User: The target is a bacterial plasmid maintenance system killer protein. Where is my 94-residue minibinder modelled to sit on it?

Target: MRKMKFELLFTDHAKEQMRELMHQKAKKSVFKAVAKVLGLMETDLRHPSLNTHKYSEIEGPNGEDVFESYAQNRTPGAYRIFWHYGPDKGKITIIEICHHP

Starting binder: DEDEEEFDEEDERVLAEFEEILEEKAEEWRRAFREAKREGKELLFEVFMELSNRRAERMLEFLEEKGVIENRKVKKEVVAAIHDVLFDVAEEFL

Predicted structure:
């Protein structure tokens, strides 16, 4: 049974990516979409709309499995959220928030 | 999932009650952003992130009280509504 809430931690890099999105007028729809998805991850991490997949091409800083969730549906340049479980139980760490070319 | 197109009457009552709570929260958030802007624009992001984190606990409490915590359709709608309002309020100060 999944826990209903996870605490989200952010790397410094992910925080800066969020800050940049918030302050760019051209990216306000992206920022809103990212914020909604982070909220959903916090409360229902396995929600189908997140379309979460293991992303085997990279590892977390301590060798953690990295997962990719969608912040926007299937549009060119759709933003993705990369994250791993931990470091503590009940937490996930947001590593990067970026678009996919 | 595929059942998010319509809400039954019970779901709609829950969402309407949540909307009232959200209206009260919007005023609290507006005060917080106003104070943050008065102290400096840089604080707007930090306040946004802090308020975003605290929403999950309050939202989960609401959903649990209404017995709909496993209703993924209602949960997703509540999450979306919270973030739409929080950002709309924050945008007033950007």
């Amino acid at each position: 049974m999944r826990k209903m809430k996870f605490e989200l931690l952010f790397t410094d890099h992910a925080k800066e990516q969020m800050r940049e999105l918030m302050h760019q007028k051209a990216k306000k729809s992206v920022f809103k979409a990212v914020a909604k998805v982070l909220g959903l991850m916090e409360t229902d991490l396995r929600h189908p709309s997140l379309n979460t997949h293991k992303y085997s091409e990279i590892e977390g800083p301590n060798g953690e499995d990295v997962f990719e969730s969608y912040a926007q549906n299937r549009t060119p340049g759709a933003y993705r959220i990369f994250w791993h479980y931990g470091p503590d139980k009940g937490k996930i760490t947001i590593i990067e928030i970026c678009h996919h070319p | 999932d595929e059942d998010e197109e319509e809400f039954d009457e019970e779901d709609e009552r829950v969402l309407a009650e949540f909307e009232e709570i959200l209206e009260e929260k919007a005023e609290e958030w507006r005060r917080a952003f106003r104070e943050a802007k008065r102290e400096g624009k840089e604080l707007l992001f930090e306040v946004f992130m802090e308020l975003s984190n605290r929403r999950a606990e309050r939202m989960l409490e609401f959903l649990e009280e209404k017995g709909v915590i496993e209703n993924r359709k209602v949960k997703k709608e509540v999450v979306a509504a919270i973030h739409d309002v929080l950002f709309d309020v924050a945008e007033e100060f950007l």

Expert: On a mostly helical face. The binder's second and third helices cover a nonpolar patch including target Phe10, Met18, Met22, Phe31 and Ala35, bordered by charged residues such as Arg19, Lys28, Lys32, Lys36 and Asp44. All structures and outcomes here are computed, not measured.

User: Assume alanine 80 goes to lysine and aspartate 88 to glutamine. Ala80 touches target Lys36, and Asp88 pairs with target Lys32. Is binding predicted to drop?

Expert: Yes, it's predicted to drop sharply. No reliable pose emerges, so the starting design remains the current lead. Adding positive charge and removing negative charge beside target lysines probably hurts.

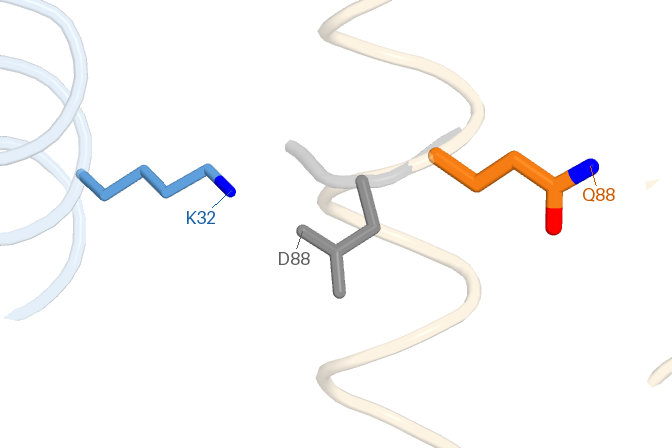
Aspartate 88 to glutamine beside target Lys32, with the old side chain gray, the new orange and the target blue. These views use one predicted model apiece and draw its polar contacts as dashes; the discussion ignores those that don't recur across predictions.

User: I'm tempted to skip arginine 72 to histidine with histidine 83 to valine. Arg72 salt-bridges target Asp44 and contacts Arg46 and His47; His83 touches target Ala35 and Lys36. Would I miss a better binder?

Expert: Yes, predicted binding is far better, making this the current lead. His72 hydrogen-bonds with target Asp44 and His47 and rests against Pro48, while Val83 keeps the same neighbors. Both smaller side chains may fit more snugly, but their effects aren't separated.

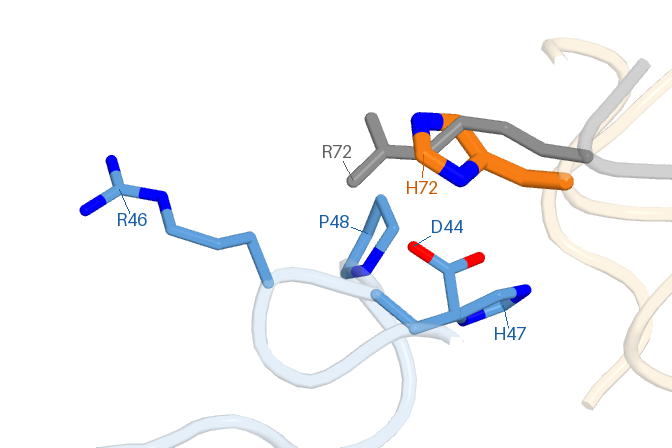
Arginine 72 to histidine, with target Asp44, Arg46, His47 and Pro48.

User: Is the valine 83 to alanine, aspartate 84 to serine mutant going to bind worse? Val83 meets target Ala35 and Lys36; Asp84 bridges target Lys32 and Lys36.

Expert: Yes, far worse in the prediction. Ala83 reaches the same residues with less bulk, and Ser84 offers only a hydrogen bond to target Lys32. Thinner packing and lost charge pairing are plausible causes.

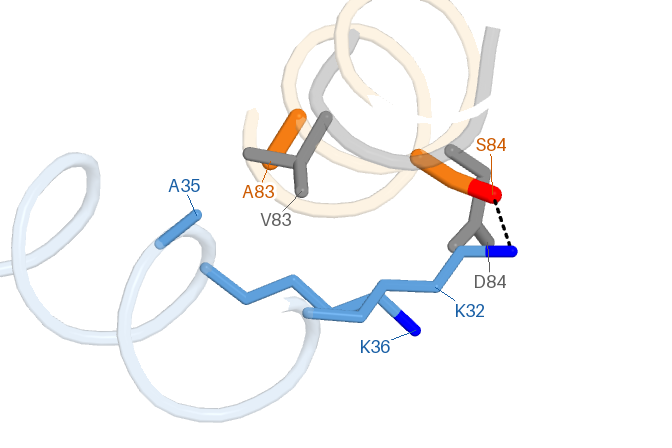
Valine 83 to alanine and aspartate 84 to serine, with target Lys32, Ala35 and Lys36.

User: Binder Phe87 lies against target Lys28, Phe31 and Lys32. Is binding preserved, improved or reduced following phenylalanine 87 to tyrosine?

Expert: Predicted to improve, so Tyr87 joins the current lead. The ring keeps its partners, and binder Asn53 gains a hydrogen bond to target Glu42. A hydroxyl may suit this lysine-lined edge, though the local contacts don't settle why.

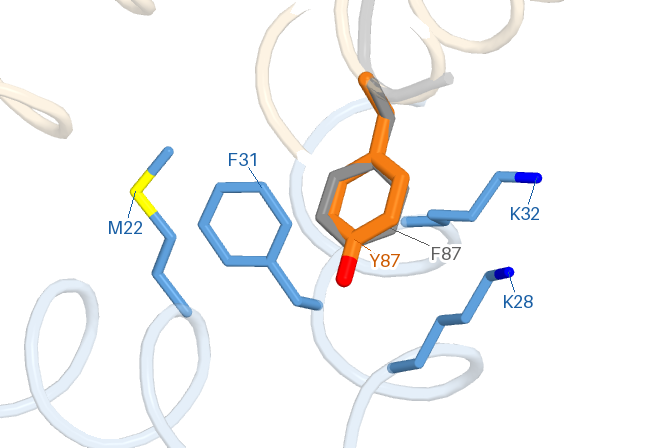
Phenylalanine 87 to tyrosine among target Lys28, Phe31 and Lys32.

User: Suppose glutamate 46 goes to tyrosine and leucine 94 to glutamine. Glu46 pairs with target Arg19, and Leu94 touches target Met22. Is binding predicted to fall?

Expert: Yes, steeply, and the mutant can't be placed with confidence. It presumably sacrifices both a salt bridge and a nonpolar contact.

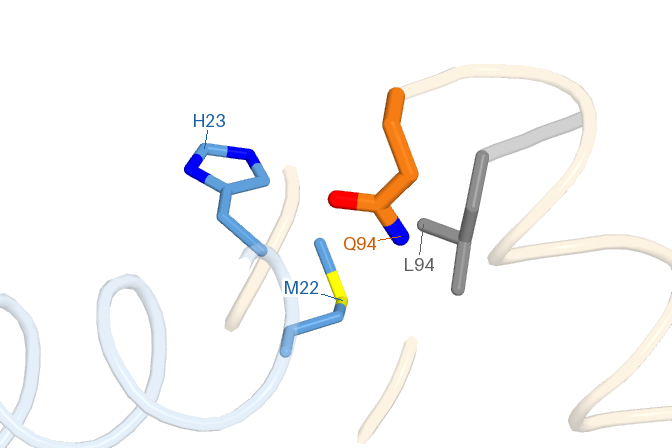
Leucine 94 to glutamine near target Met22 and His23.

User: Binder Lys76 touches target Leu40 and His47. Would dropping lysine 76 to arginine mean missing a better binder?

Expert: No, it's predicted to bind about the same, so lysine stays. Arginine also reaches target Ser49, apparently to little effect.

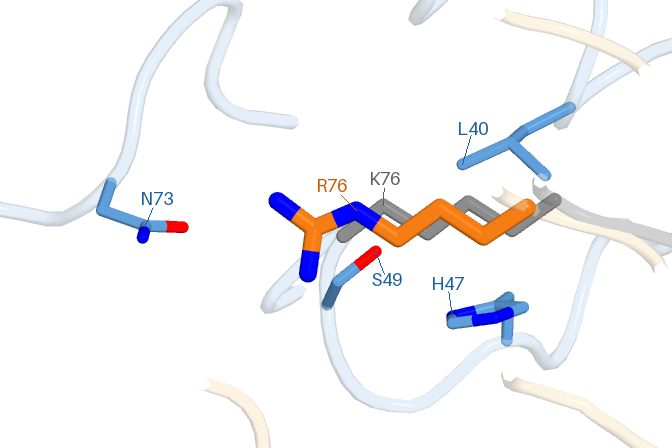
Lysine 76 to arginine, with target Leu40, His47 and Ser49.

User: Binder Glu42 grazes target Arg19. Will glutamate 42 to aspartate bind worse?

Expert: No, about equally by prediction, and it isn't adopted. The shorter acid hydrogen-bonds to target His23, probably trading one marginal contact for another.

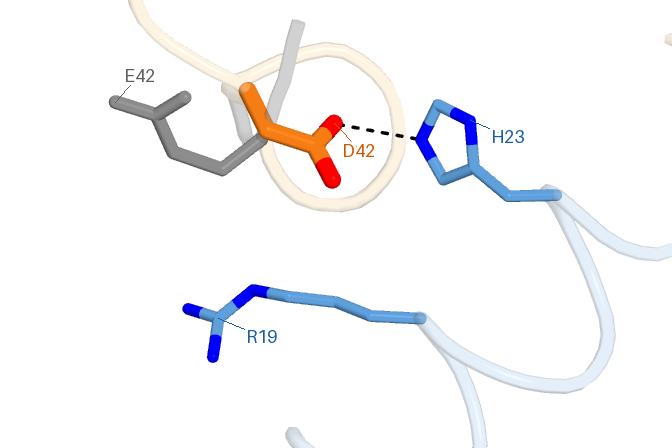
Binder glutamate 42 to aspartate, with target Arg19 and His23.

User: How does binding fare after methionine 49 to valine, valine 79 to glutamine and valine 83 to aspartate? Met49 touches target Phe10; the valines together cover target Ala35, Lys36, Gly39 and Leu40.

Expert: It's predicted to be greatly reduced, with no dependable pose. Burying polar groups against the target helix is likely costly, and shortening residue 49 may contribute.

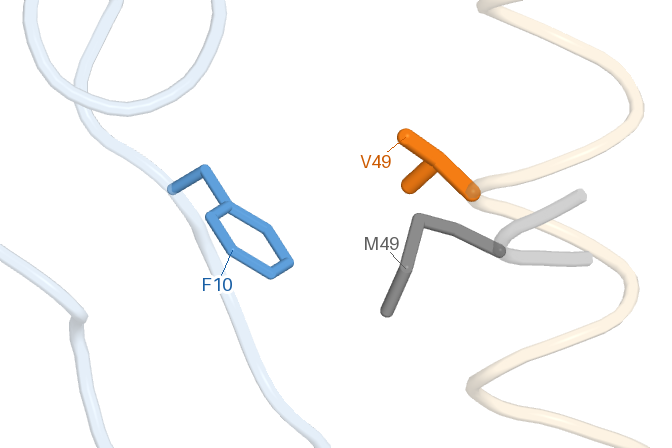
Methionine 49 to valine near target Phe10, with the mutant overlaid on the earlier pose.

User: Assume glutamate 42 to leucine, phenylalanine 45 to tyrosine and alanine 90 to methionine. Binder Glu42 and Ala90 skim target Arg19 and Met22 respectively; Phe45 contacts target Lys15, Met18, Arg19 and Phe31. Does predicted binding drop?

Expert: Yes, substantially. Met90 reaches target Met22 and Phe31, but Leu42 has no lasting partner, Tyr45 loses target Arg19 and Phe31, and binder Glu46 loses its salt bridge. Extra bulk may disturb this patch.

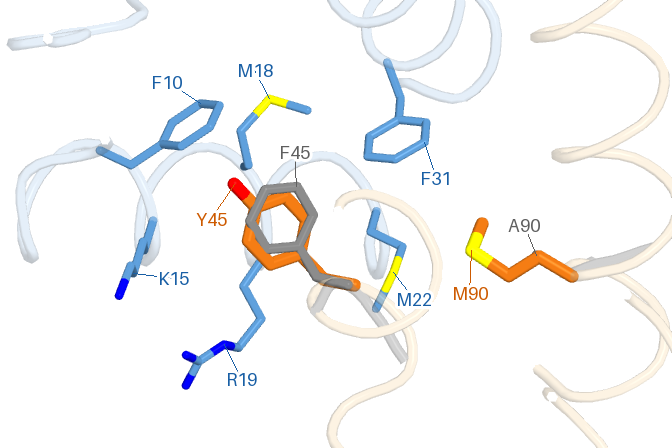
Phenylalanine 45 to tyrosine and alanine 90 to methionine, with target Met18, Arg19, Met22 and Phe31.

User: I'd like to omit glutamate 64 to aspartate with alanine 90 to arginine. The originals only brush target Arg2 and Met22, respectively. Am I losing a better binder?

Expert: No, predicted binding declines greatly. Asp64 makes no stable contact, and Arg90 meets target Met22, while binder Leu44 loses that methionine and Phe45 loses target Phe31. Both mutants enlarging position 90 fare badly, suggesting crowding, though neither isolates it.

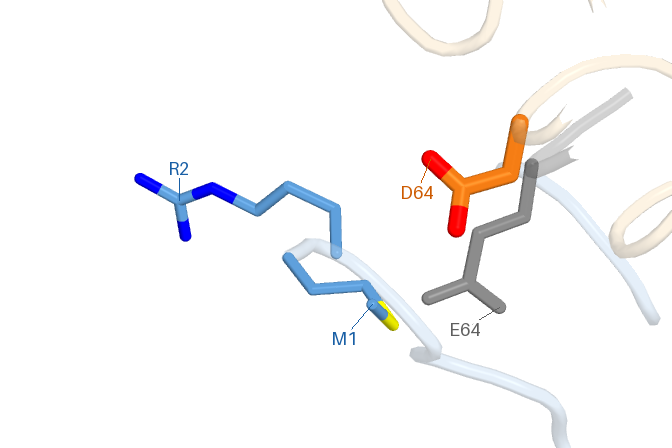
Glutamate 64 to aspartate near target Met1 and Arg2.

User: Binder Glu70, in a loop, hardly reaches target Met1. Is glutamate 70 to aspartate going to bind worse?

Expert: No, it's expected to bind similarly, and the current lead stands. Asp70 loses a contact that probably contributes little.

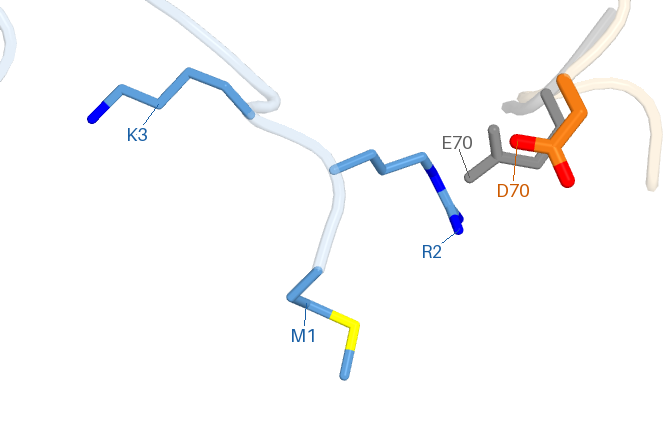
Glutamate 70 to aspartate near target Met1, Arg2 and Lys3.

User: Is binding preserved, improved or reduced with glutamate 2 to asparagine and aspartate 3 to isoleucine? Neither original engages the target.

Expert: Preserved, by prediction, and neither is kept. The replacements don't engage it either, which likely explains the tie.

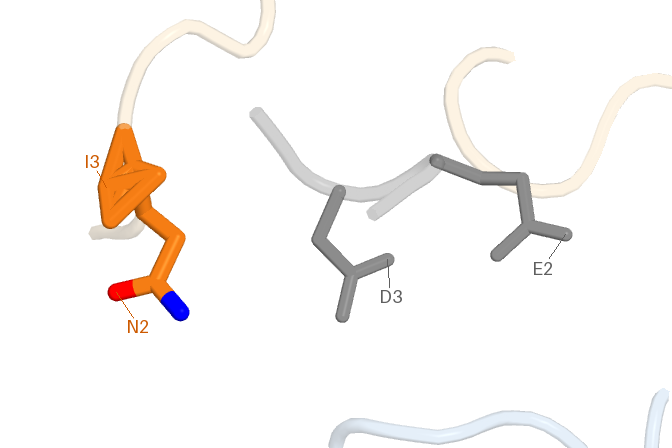
Glutamate 2 to asparagine and aspartate 3 to isoleucine, with the old binder overlaid on the new pose and no target residue nearby.

User: Take asparagine 53 to serine, lysine 76 to arginine and alanine 80 to serine. Asn53 hydrogen-bonds to target Glu42, Lys76 touches target Leu40 and His47, and Ala80 meets target Lys36. Is binding predicted to drop?

Expert: No, it's predicted to rise, and all three enter the current lead. Ser53 hydrogen-bonds to target Lys5 and Glu42, Ser80 does so to target Lys36, and binder Glu64 pairs with target Arg2. Arg76 makes only glancing contact and is neutral alone, so the small hydroxyl side chains plausibly help, though neither is tested separately.

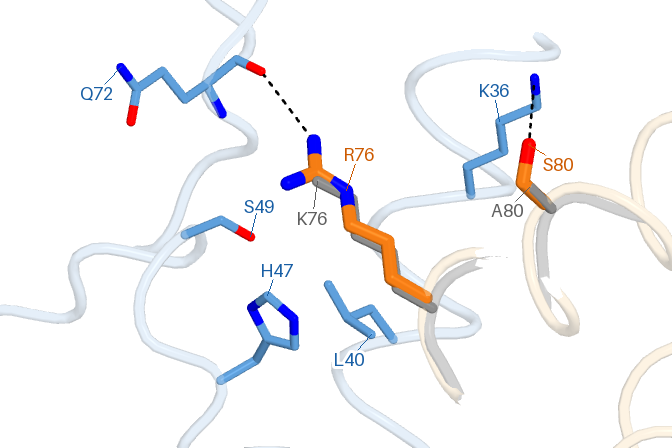
Lysine 76 to arginine and alanine 80 to serine, with target Lys36, Leu40, His47 and Ser49.

User: Binder Lys75 salt-bridges target Asp44 and hydrogen-bonds to the target's Thr43 backbone. Would skipping lysine 75 to glutamate cost me a better binder?

Expert: No, predicted binding declines. Glu75 pairs with target Lys3 but sits close to target Asp44, so repulsion probably outweighs the gain.

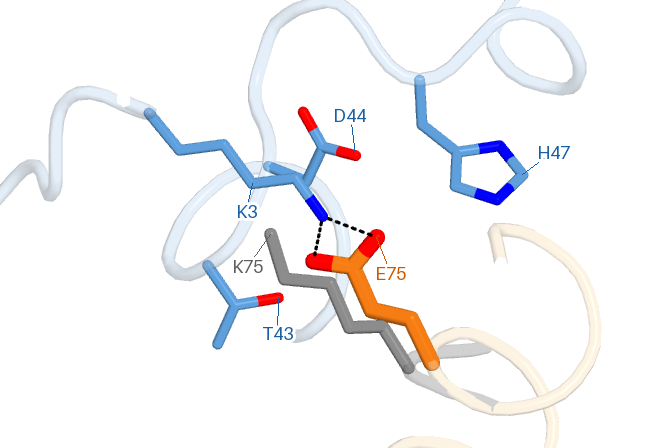
Lysine 75 to glutamate, with target Lys3, Thr43 and Asp44.

User: Binder Phe45 nestles among target Phe10, Lys15, Met18, Arg19 and Phe31. Will phenylalanine 45 to leucine bind worse?

Expert: No, about equally in the model, so phenylalanine stays. Leucine exchanges target Phe10 for Met22, suggesting that nonpolar bulk matters more than an aromatic ring.

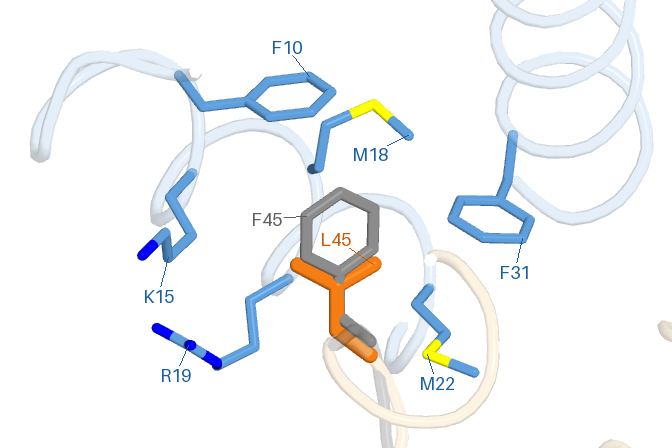
Phenylalanine 45 to leucine among target Phe10, Met18, Met22 and Phe31.

User: What happens to binding if phenylalanine 45 to leucine, in that same pocket, comes with glutamate 50 to methionine and arginine 55 to serine, two positions without regular target contact?

Expert: It's predicted to be preserved, leaving the current lead unchanged. Leu45 sits as it does alone, while Met50 and Ser55 find no partner and probably matter little.

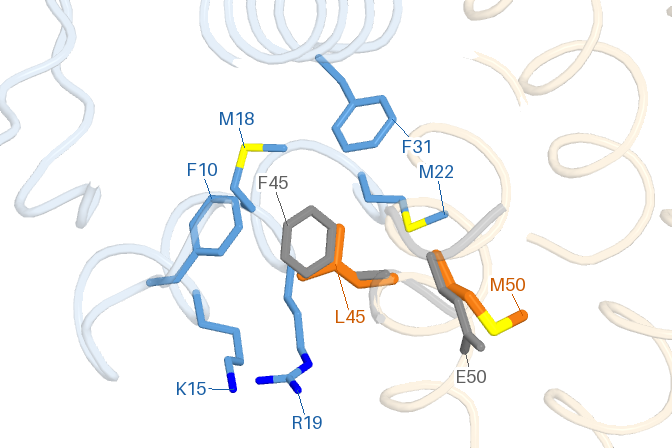
Phenylalanine 45 to leucine and glutamate 50 to methionine, with target Lys15, Met18, Arg19 and Met22.

User: Assume aspartate 11 to glutamate, glutamate 35 to arginine and arginine 38 to alanine, all noncontacting positions in the binder's first helix. Is binding predicted to drop?

Expert: No, it's predicted to stay level, and none is retained. The likely reason is that all three remain off the interface.

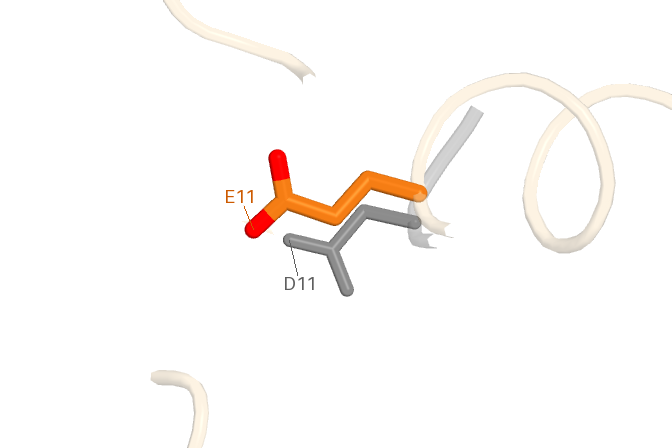
Aspartate 11 to glutamate, with no target residue close enough to show.

User: Which design comes out best overall?

Expert: The one carrying Ser53, His72, Arg76, Ser80, Val83 and Tyr87. It has a confidently modelled interface and is predicted to bind far better than the start.

Final binder: DEDEEEFDEEDERVLAEFEEILEEKAEEWRRAFREAKREGKELLFEVFMELSSRRAERMLEFLEEKGVIENHKVKREVVSAIVDVLYDVAEEFL

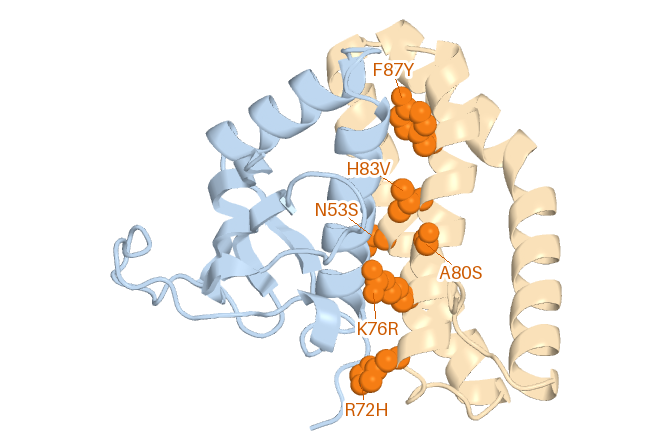
The final complex, with the target pale blue, the binder pale orange and the mutated side chains as orange spheres.

User: What does this target want from a binder?

Expert: The predictions favor a nonpolar center. Binder Phe45, Phe48, Met49 and Leu94 cover the patch around target Phe10, Met22 and Phe31, with leucine also tolerated at 45. Compact valines at 79 and 83 lie along the target helix, and tyrosine is preferred to phenylalanine at 87.

Around that center, they favor complementary charges: acids at binder 46, 84 and 91 facing target Arg19, Lys32, Lys36 and Lys28, and lysine at 75 facing target Asp44. The best design adds hydrogen bonds from His72, Ser53 and Ser80.

They disfavor an acid at binder 75. Combined mutants also warn, less specifically, against polar replacements for the two valines, bulk at 90, losing the acids at 46 or 84, and extra positive charge near the target's lysines.